# Mutating a minibinder against a trypsin-like peptidase domain

Our target is a trypsin-like peptidase domain-containing protein from an Omnitrophica bacterium.

Target sequence: MLSGLRSAVVEIIAEDASHFRKGAGVVMRRDGLIVCNMHTVQGASRILIRYDRTGRRPARIIRVFPEYDLILLKIDPPAPLSPVRLAGKQDVSLRQTVYHIGSSFLLDGTISEGRITGLGSSKSEIVHGNKDIDIIRLDIQLFKGDSGGPLFDQEGRLIGMVVAADTTRDRVSFAVPVNKIKKILSAP

Starting binder: FTIREWAEELIEAFRRHNPGRRVTARRARRFLADRLRSFLSPLAQAALEEVIRIAEEYEREGRDPR

Predicted starting complex, target first:
Amino acid sequence: MLSGLRSAVVEIIAEDASHFRKGAGVVMRRDGLIVCNMHTVQGASRILIRYDRTGRRPARIIRVFPEYDLILLKIDPPAPLSPVRLAGKQDVSLRQTVYHIGSSFLLDGTISEGRITGLGSSKSEIVHGNKDIDIIRLDIQLFKGDSGGPLFDQEGRLIGMVVAADTTRDRVSFAVPVNKIKKILSAP
Amino acid sequence: FTIREWAEELIEAFRRHNPGRRVTARRARRFLADRLRSFLSPLAQAALEEVIRIAEEYEREGRDPR
Repeated sequence: MLSGLRSAVVEIIAEDASHFRKGAGVVMRRDGLIVCNMHTVQGASRILIRYDRTGRRPARIIRVFPEYDLILLKIDPPAPLSPVRLAGKQDVSLRQTVYHIGSSFLLDGTISEGRITGLGSSKSEIVHGNKDIDIIRLDIQLFKGDSGGPLFDQEGRLIGMVVAADTTRDRVSFAVPVNKIKKILSAP
Repeated sequence: FTIREWAEELIEAFRRHNPGRRVTARRARRFLADRLRSFLSPLAQAALEEVIRIAEEYEREGRDPR
């Protein structure tokens, strides 16, 4: 199941004046629309996307969504890419087993397993009838060098993008749910 | 969960790391400055702001309930 993710996960290589930053992104459309964390590419002079071991393409920025730490990138691939499957709104639940994929996945296949430990709102006030979950809490340890990346369910569907860690404790991290990714795909 | 619930957890983390010290806005801000790795700045700001608000409430009331 998770082995099929290789065709939908891409490596982001962001070049700046003195260093490279790497992250993981996901294919949204066959024609080369890619979603990744905004912070991975912020400030970069050049963005490359590696979609297999030999295939690389320069990416251009389509649209930036700072409020979600998300960015839409576009490449022109030589053949159609395989889009990620997206989880439904009802496919995300407490204690669900989930998998985080970082920048090294295409090289070494490393996948971090954990659980959803909280579903919540980034807003400080509770609004009656508000059912829009906008943040997922996880027990996945983010290591130094991991700068986000996609989160998948056991069926290989995208459920979110990791955006934060609370290092006052072990294994506390946070992701933006896939509903926000769907929202940016439909934005005018 | 809510931002307030997370903020309360961060305050408990401050207490565990700083036994015997009162929770104050200044100390909490310093403690969290490099402990919330967040690339989603509204989330990090909301959490920090809520911690500060709780700490200021303690300062005005002259108490740290724990």

Every structure and binding effect we discuss is computed, and none has been measured.

## Tryptophan in place of Arg37

Tryptophan in place of the binder's Arg37 is expected to leave affinity about where it is. This loop arginine hydrogen-bonds to the backbone of target Leu142 and rests against Ala165 and Thr167. Tryptophan gives up that bond and the Thr167 contact, lies against Leu142, and keeps the main-chain bond to Ala165. It looks like an even trade, and the starting design remains our incumbent, the best so far.

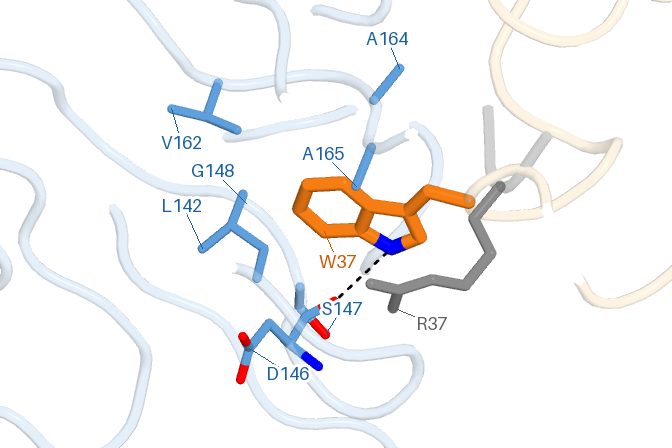
Tryptophan in place of Arg37 near target Leu142 and Ala165, with the old side chain gray, the new one orange and target residues blue. Only one of the repeated predictions is pictured each time, with dashes for its possible hydrogen bonds; the text follows the consensus of the predictions, so the two can differ.

## Arginine in place of Phe39

With arginine in place of Phe39, the binder is predicted to bind far more weakly than the incumbent. The loop phenylalanine sits against target His39 and Ser147, its backbone bonded to Val163. The variant cannot be placed reliably, so we can only infer that this loop, as it stands, depends on the ring.

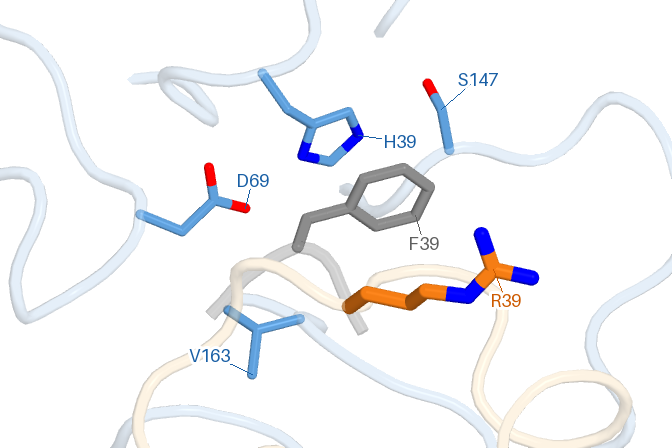
Arginine in place of Phe39, overlaid on the earlier pose, near target His39, Ser147 and Val163.

## Asparagine in place of Phe31

Asparagine in place of Phe31 comes out far weaker than the incumbent in the prediction. Phe31, in the binder's second helix, leans on target Thr168. A small polar amide offers much less nonpolar surface, which may be why no dependable binding arrangement emerges.

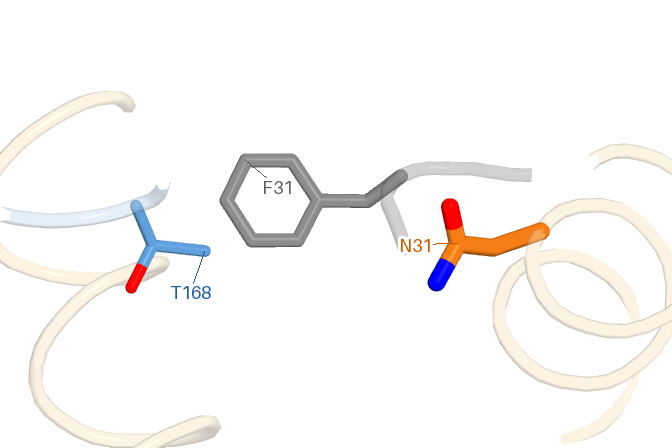
Asparagine in place of Phe31, overlaid on the earlier pose, beside target Thr168.

## Histidine in place of Phe31

Following a change to histidine in place of Phe31, the binder should, by the modelling, hold the target far less tightly. We have a ring again, though a smaller, more polar one, and again the placement is uncertain. Both variants suggest that hydrophobic bulk matters here, for meeting target Thr168 or for supporting the binder's own fold.

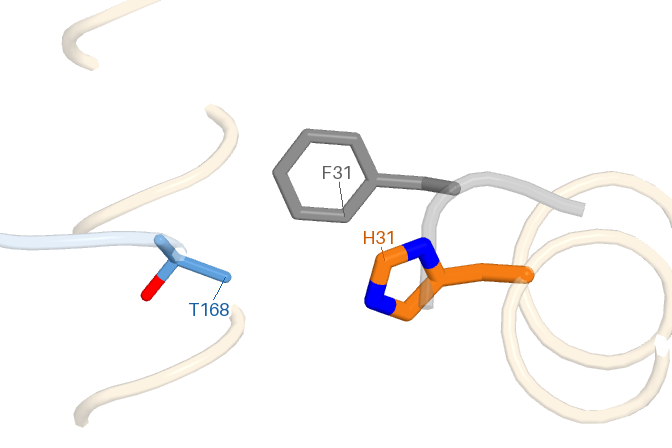
Histidine in place of Phe31, overlaid on the earlier pose, beside target Thr168.

## Glutamine in place of Glu9

I'd call glutamine in place of Glu9 a predicted loser for binding. From the binder's first helix, Glu9 forms salt bridges with target Arg137 and Arg169. Glutamine has nearly the same shape without the charge, and the complex becomes poorly defined. Charge is the likely missing ingredient.

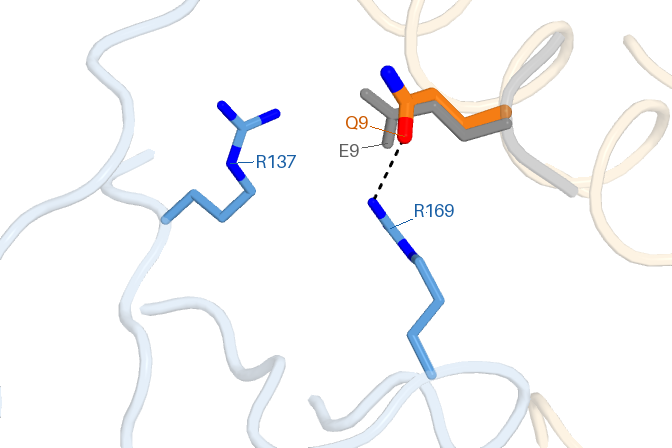
Glutamine in place of Glu9, with target Arg137 and Arg169.

## Isoleucine in place of Arg35

For isoleucine in place of Arg35, the computed verdict is strongly unfavorable. This loop arginine rests on target Thr168 and hydrogen-bonds through its backbone to Thr167. Isoleucine has the same backbone atoms, but branching close to the main chain may disturb their alignment. We get no trustworthy geometry to check that against.

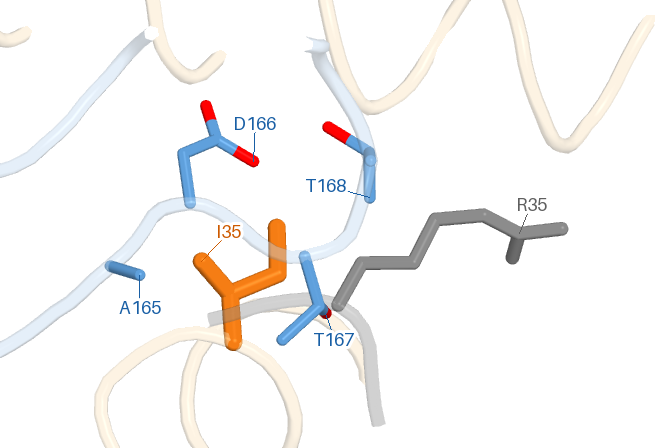
Isoleucine in place of Arg35, alongside target residues Ala165 through Thr168.

## Tryptophan in place of Leu36

Tryptophan in place of Leu36 is expected to lower affinity. The binder's leucine lies against target Asp166, within the loop that runs along this stretch of the target. The much larger indole may crowd it, although the variant's position is too uncertain to say.

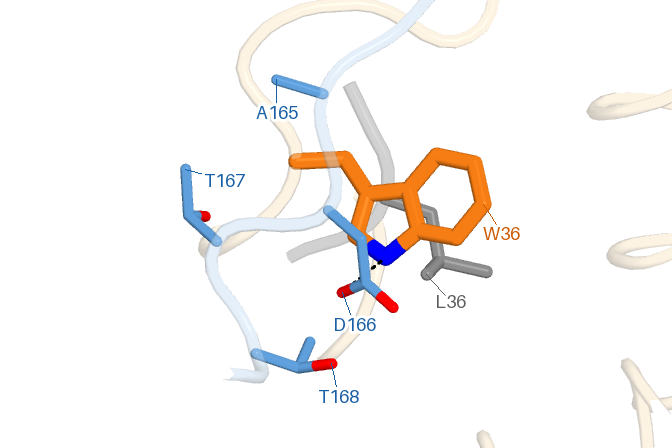
Tryptophan in place of Leu36, alongside target residues Ala165 through Thr168.

## Tryptophan in place of Arg37, phenylalanine in place of Ser38, glycine in place of Leu40

Now three loop mutations together: tryptophan in place of Arg37, phenylalanine in place of Ser38 and glycine in place of Leu40. This variant is predicted to bind more strongly, and it becomes the incumbent.

Ser38 only grazes target Val163 and Ala164. Phenylalanine settles against both and reaches His39, Leu142, Asp146, Ser147 and Gly148. Trp37 keeps the backbone bond to target Ala165 while covering Leu142, Phe143, Lys144 and Thr167. Gly40 surrenders the leucine's contacts with target Glu67, Tyr68 and Val163, and just brushes Met38.

Filling an underused space with a ring is a tempting explanation. But all we know separately is that the tryptophan alone is neutral, so the credit belongs to the combination.

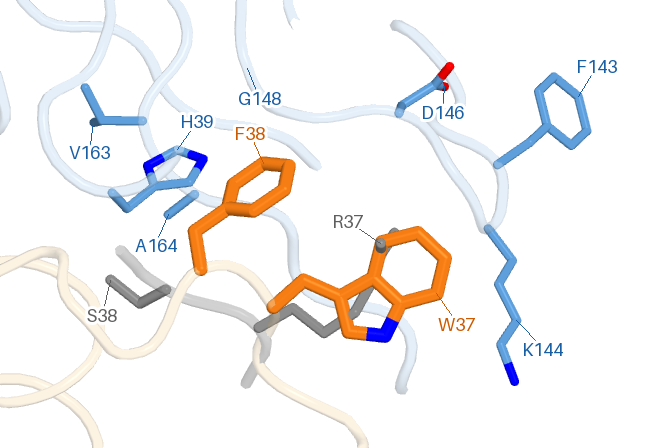
Tryptophan in place of Arg37 and phenylalanine in place of Ser38, among target His39, Phe143, Lys144, Asp146 and Val163.

## Tyrosine in place of Leu32, methionine in place of Leu36, leucine in place of Pro42

Set against the incumbent, tyrosine in place of Leu32, methionine in place of Leu36 and leucine in place of Pro42 give far weaker predicted binding. The original residues respectively skim target Thr168, rest on Asp166 and meet Glu67. Added bulk in the second helix or the loss of a rigid proline early in the third could matter. With no credible complex, we cannot single out a cause.

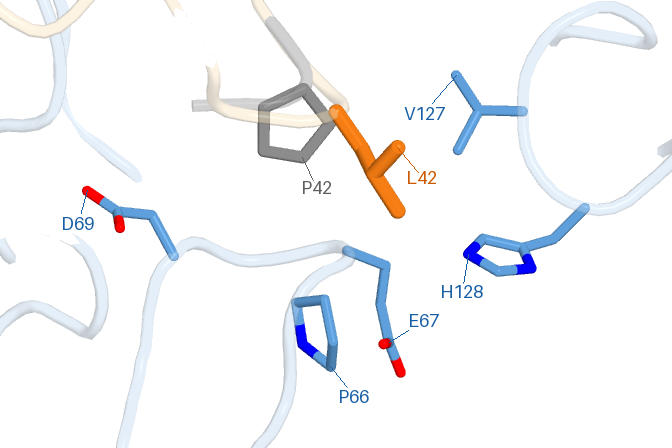
Leucine in place of Pro42, near target Pro66, Glu67 and Asp69.

## Glutamine in place of Phe1, threonine in place of Leu10, arginine in place of Leu43

With glutamine in place of Phe1, threonine in place of Leu10 and arginine in place of Leu43, the binder is expected to grip far less tightly. Phe1 covers target Gly118 through Gly120, Ile135, Arg137 and Phe174. Leu43, in the third helix, shares Ile135 and Phe174, while Leu10 hardly reaches Asp166 and Thr168. The variant finds no convincing placement, plausibly because polar groups suit that hydrophobic patch poorly, though the three effects are inseparable.

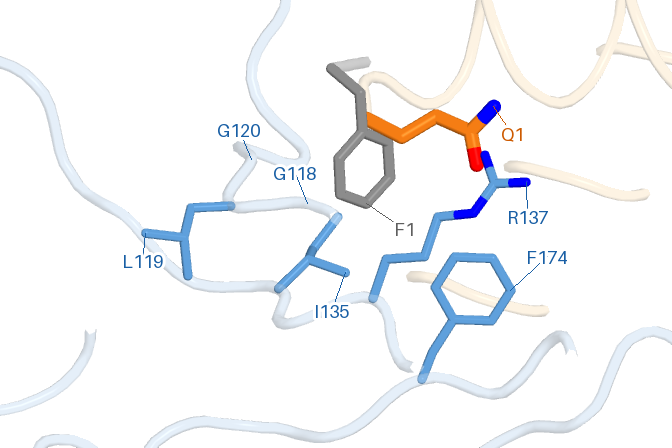
Glutamine in place of Phe1, overlaid on the earlier pose, near target Ile135, Arg137 and Phe174.

## Methionine in place of Phe1

I'd call methionine in place of Phe1 a heavy loser for predicted binding. Methionine is hydrophobic too, yet its flexible chain leaves the docking unresolved. The surface around target Ile135, Arg137 and Phe174 seems to prefer a flat, rigid ring.

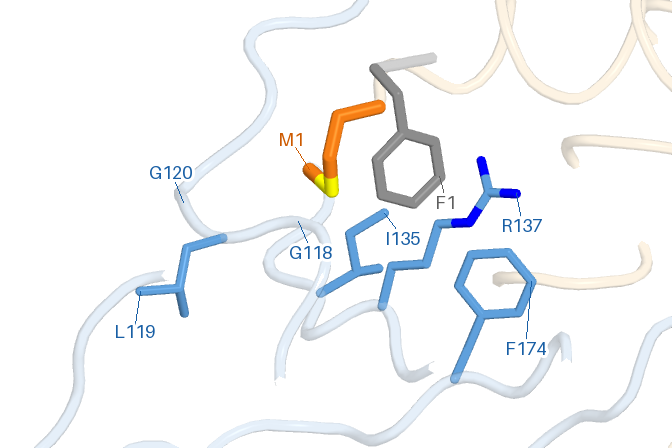
Methionine in place of Phe1, near target Ile135, Arg137 and Phe174.

## Phenylalanine in place of Leu32

The prediction for phenylalanine in place of Leu32 is unfavorable. The ring makes fuller contact with target Thr168 than leucine does, and a close approach of like charges, binder Arg16 and target Arg169, disappears. Both sound helpful, so the contacts don't explain the loss.

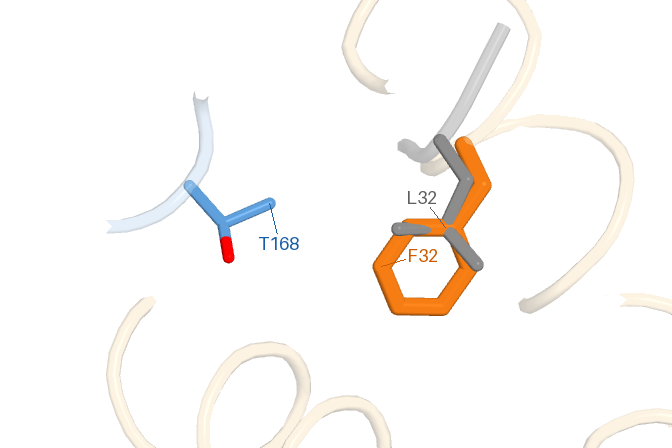
Phenylalanine in place of Leu32, beside target Thr168.

## Valine in place of Phe1, aspartate in place of Glu9, valine in place of Asp34

Valine in place of Phe1, aspartate in place of Glu9 and valine in place of Asp34 are expected to lower affinity sharply. The first removes the ring from target Ile135 and Phe174. The second keeps the charge but shortens its reach toward Arg137 and Arg169. The third alters a loop residue only loosely touching Thr167. Any could contribute, and the modelled complex is too doubtful to tell us.

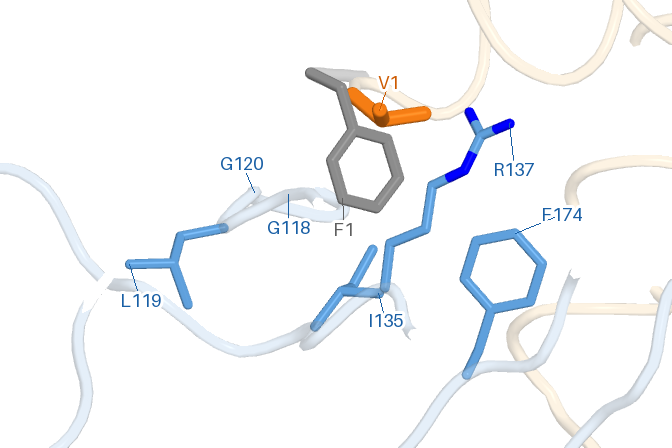
Valine in place of Phe1, overlaid on the earlier pose, near target Gly118, Ile135 and Phe174.

## Glycine in place of Leu36, phenylalanine in place of Trp37, glutamate in place of Phe38

Given glycine in place of Leu36, phenylalanine in place of Trp37 and glutamate in place of Phe38, the binder is predicted to bind far more weakly. We remove the side chain against target Asp166, shrink the ring over Leu142 and Phe143, and put an acid where phenylalanine meets Val163 and Asp146. Burying a negative charge near that aspartate could be costly, but this is inference from a combined change with no settled pose.

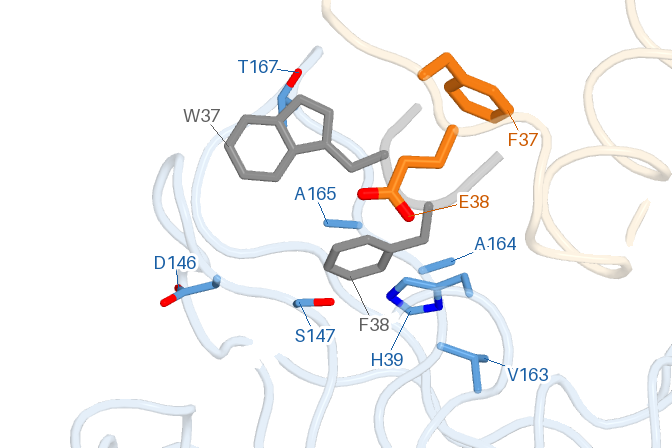
Phenylalanine in place of Trp37 and glutamate in place of Phe38, overlaid on the earlier pose, near target His39, Asp146 and Ala165.

## Arginine in place of Glu49

Arginine in place of Glu49, compared with the incumbent, is computed to be stronger, and we carry it forward. Neither residue at this third-helix position touches the target consistently. Elsewhere, binder Ile3 gains contact with target Ile135, and binder Leu43 with target Val163. The charge reversal may act indirectly, by shifting how the helices sit.

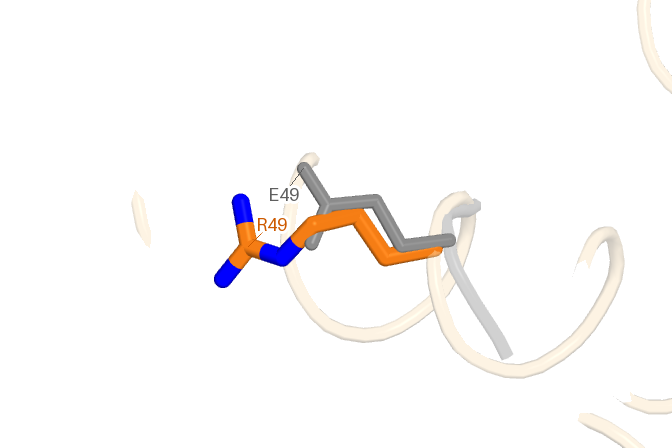
Arginine in place of Glu49, with no target residue near enough to draw.

## Valine in place of Phe1

With valine in place of Phe1, now on its own, the binder should hold the target less tightly, according to the model. Valine still meets target Ile135, Arg137 and Phe174, but no longer packs against Gly118 through Gly120. Binder Thr2 and Ile3 pick up hydrogen bonds to target Asp132, while Ile3 leaves Ser122 and Ile135, and binder Pro42 leaves Glu67. The new bonds apparently cannot make up for the lost packing.

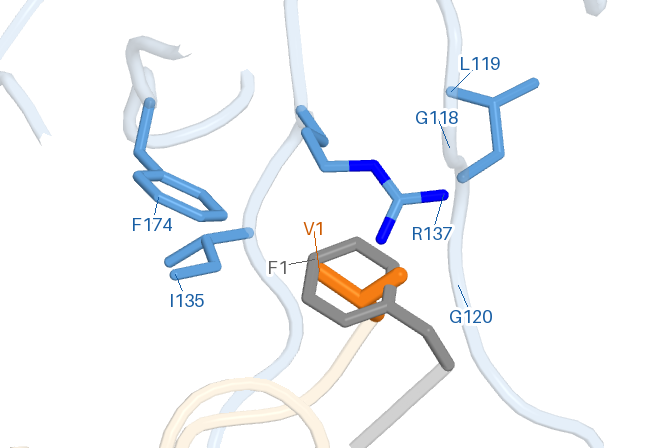
Valine in place of Phe1, near target Gly118 through Gly120, Ile135 and Phe174.

## Arginine in place of Phe39

We return to arginine in place of Phe39, and I'd call it a predicted winner, making it the new incumbent. In this binder Phe39 only grazes target His39, and so does arginine. The changes are at the binder's N-terminus: Phe1 gains a backbone bond to target Ile135 and Thr2 bonds to Asp132, while contacts with Gly120, Ser121 and Ser122 go.

Why the reversal? Phe38 now lies against target His39 and Ser147, which probably makes the ring at 39 dispensable. That would account for tolerance, though the local contacts don't explain the gain.

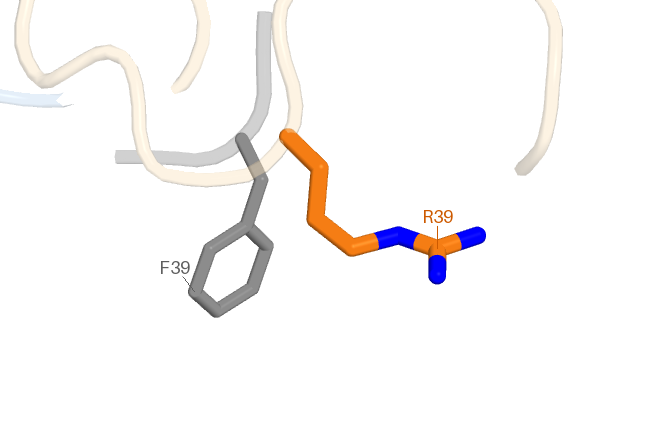
Arginine in place of Phe39, with no target residue near enough to draw.

## The final design

That variant is the best overall, with a confidently modelled interface and predicted binding far better than the start. It carries Trp37, Phe38, Arg39, Gly40 and Arg49.

Final binder: FTIREWAEELIEAFRRHNPGRRVTARRARRFLADRLWFRGSPLAQAALREVIRIAEEYEREGRDPR

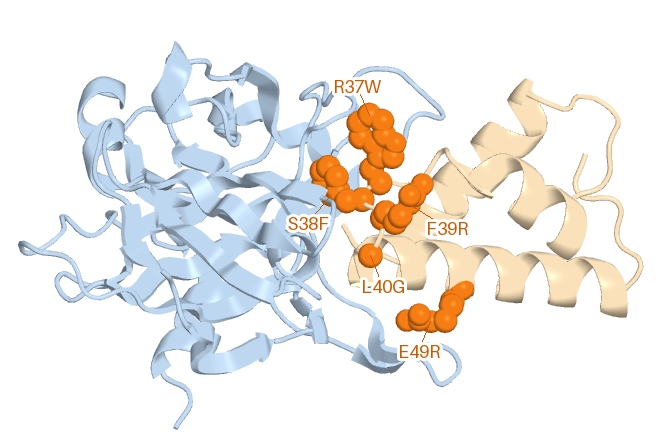
The final complex, with the target pale blue, the binder pale orange and side chains that differ from the start as orange spheres.

## What this target wants

The predictions favor a binder loop whose backbone bonds to target Ala165 and Thr167, with Trp37 over Leu142 through Lys144 and Phe38 among His39, Ser147 and Val163, rings introduced together with Gly40. They favor phenylalanine at binder position 1 against target Ile135 and Phe174, glutamate at 9 facing Arg137 and Arg169, and phenylalanine at 31 by Thr168. Binder Trp6 and Leu43 add packing, though neither is tested alone.

They argue against methionine or valine at binder position 1, neutralizing Glu9, polar residues at 31, isoleucine at 35, and aromatic bulk at 32 or 36. Arginine is favored at 49, and at 39 only in the later design, where a neighboring ring already covers target His39 and Ser147.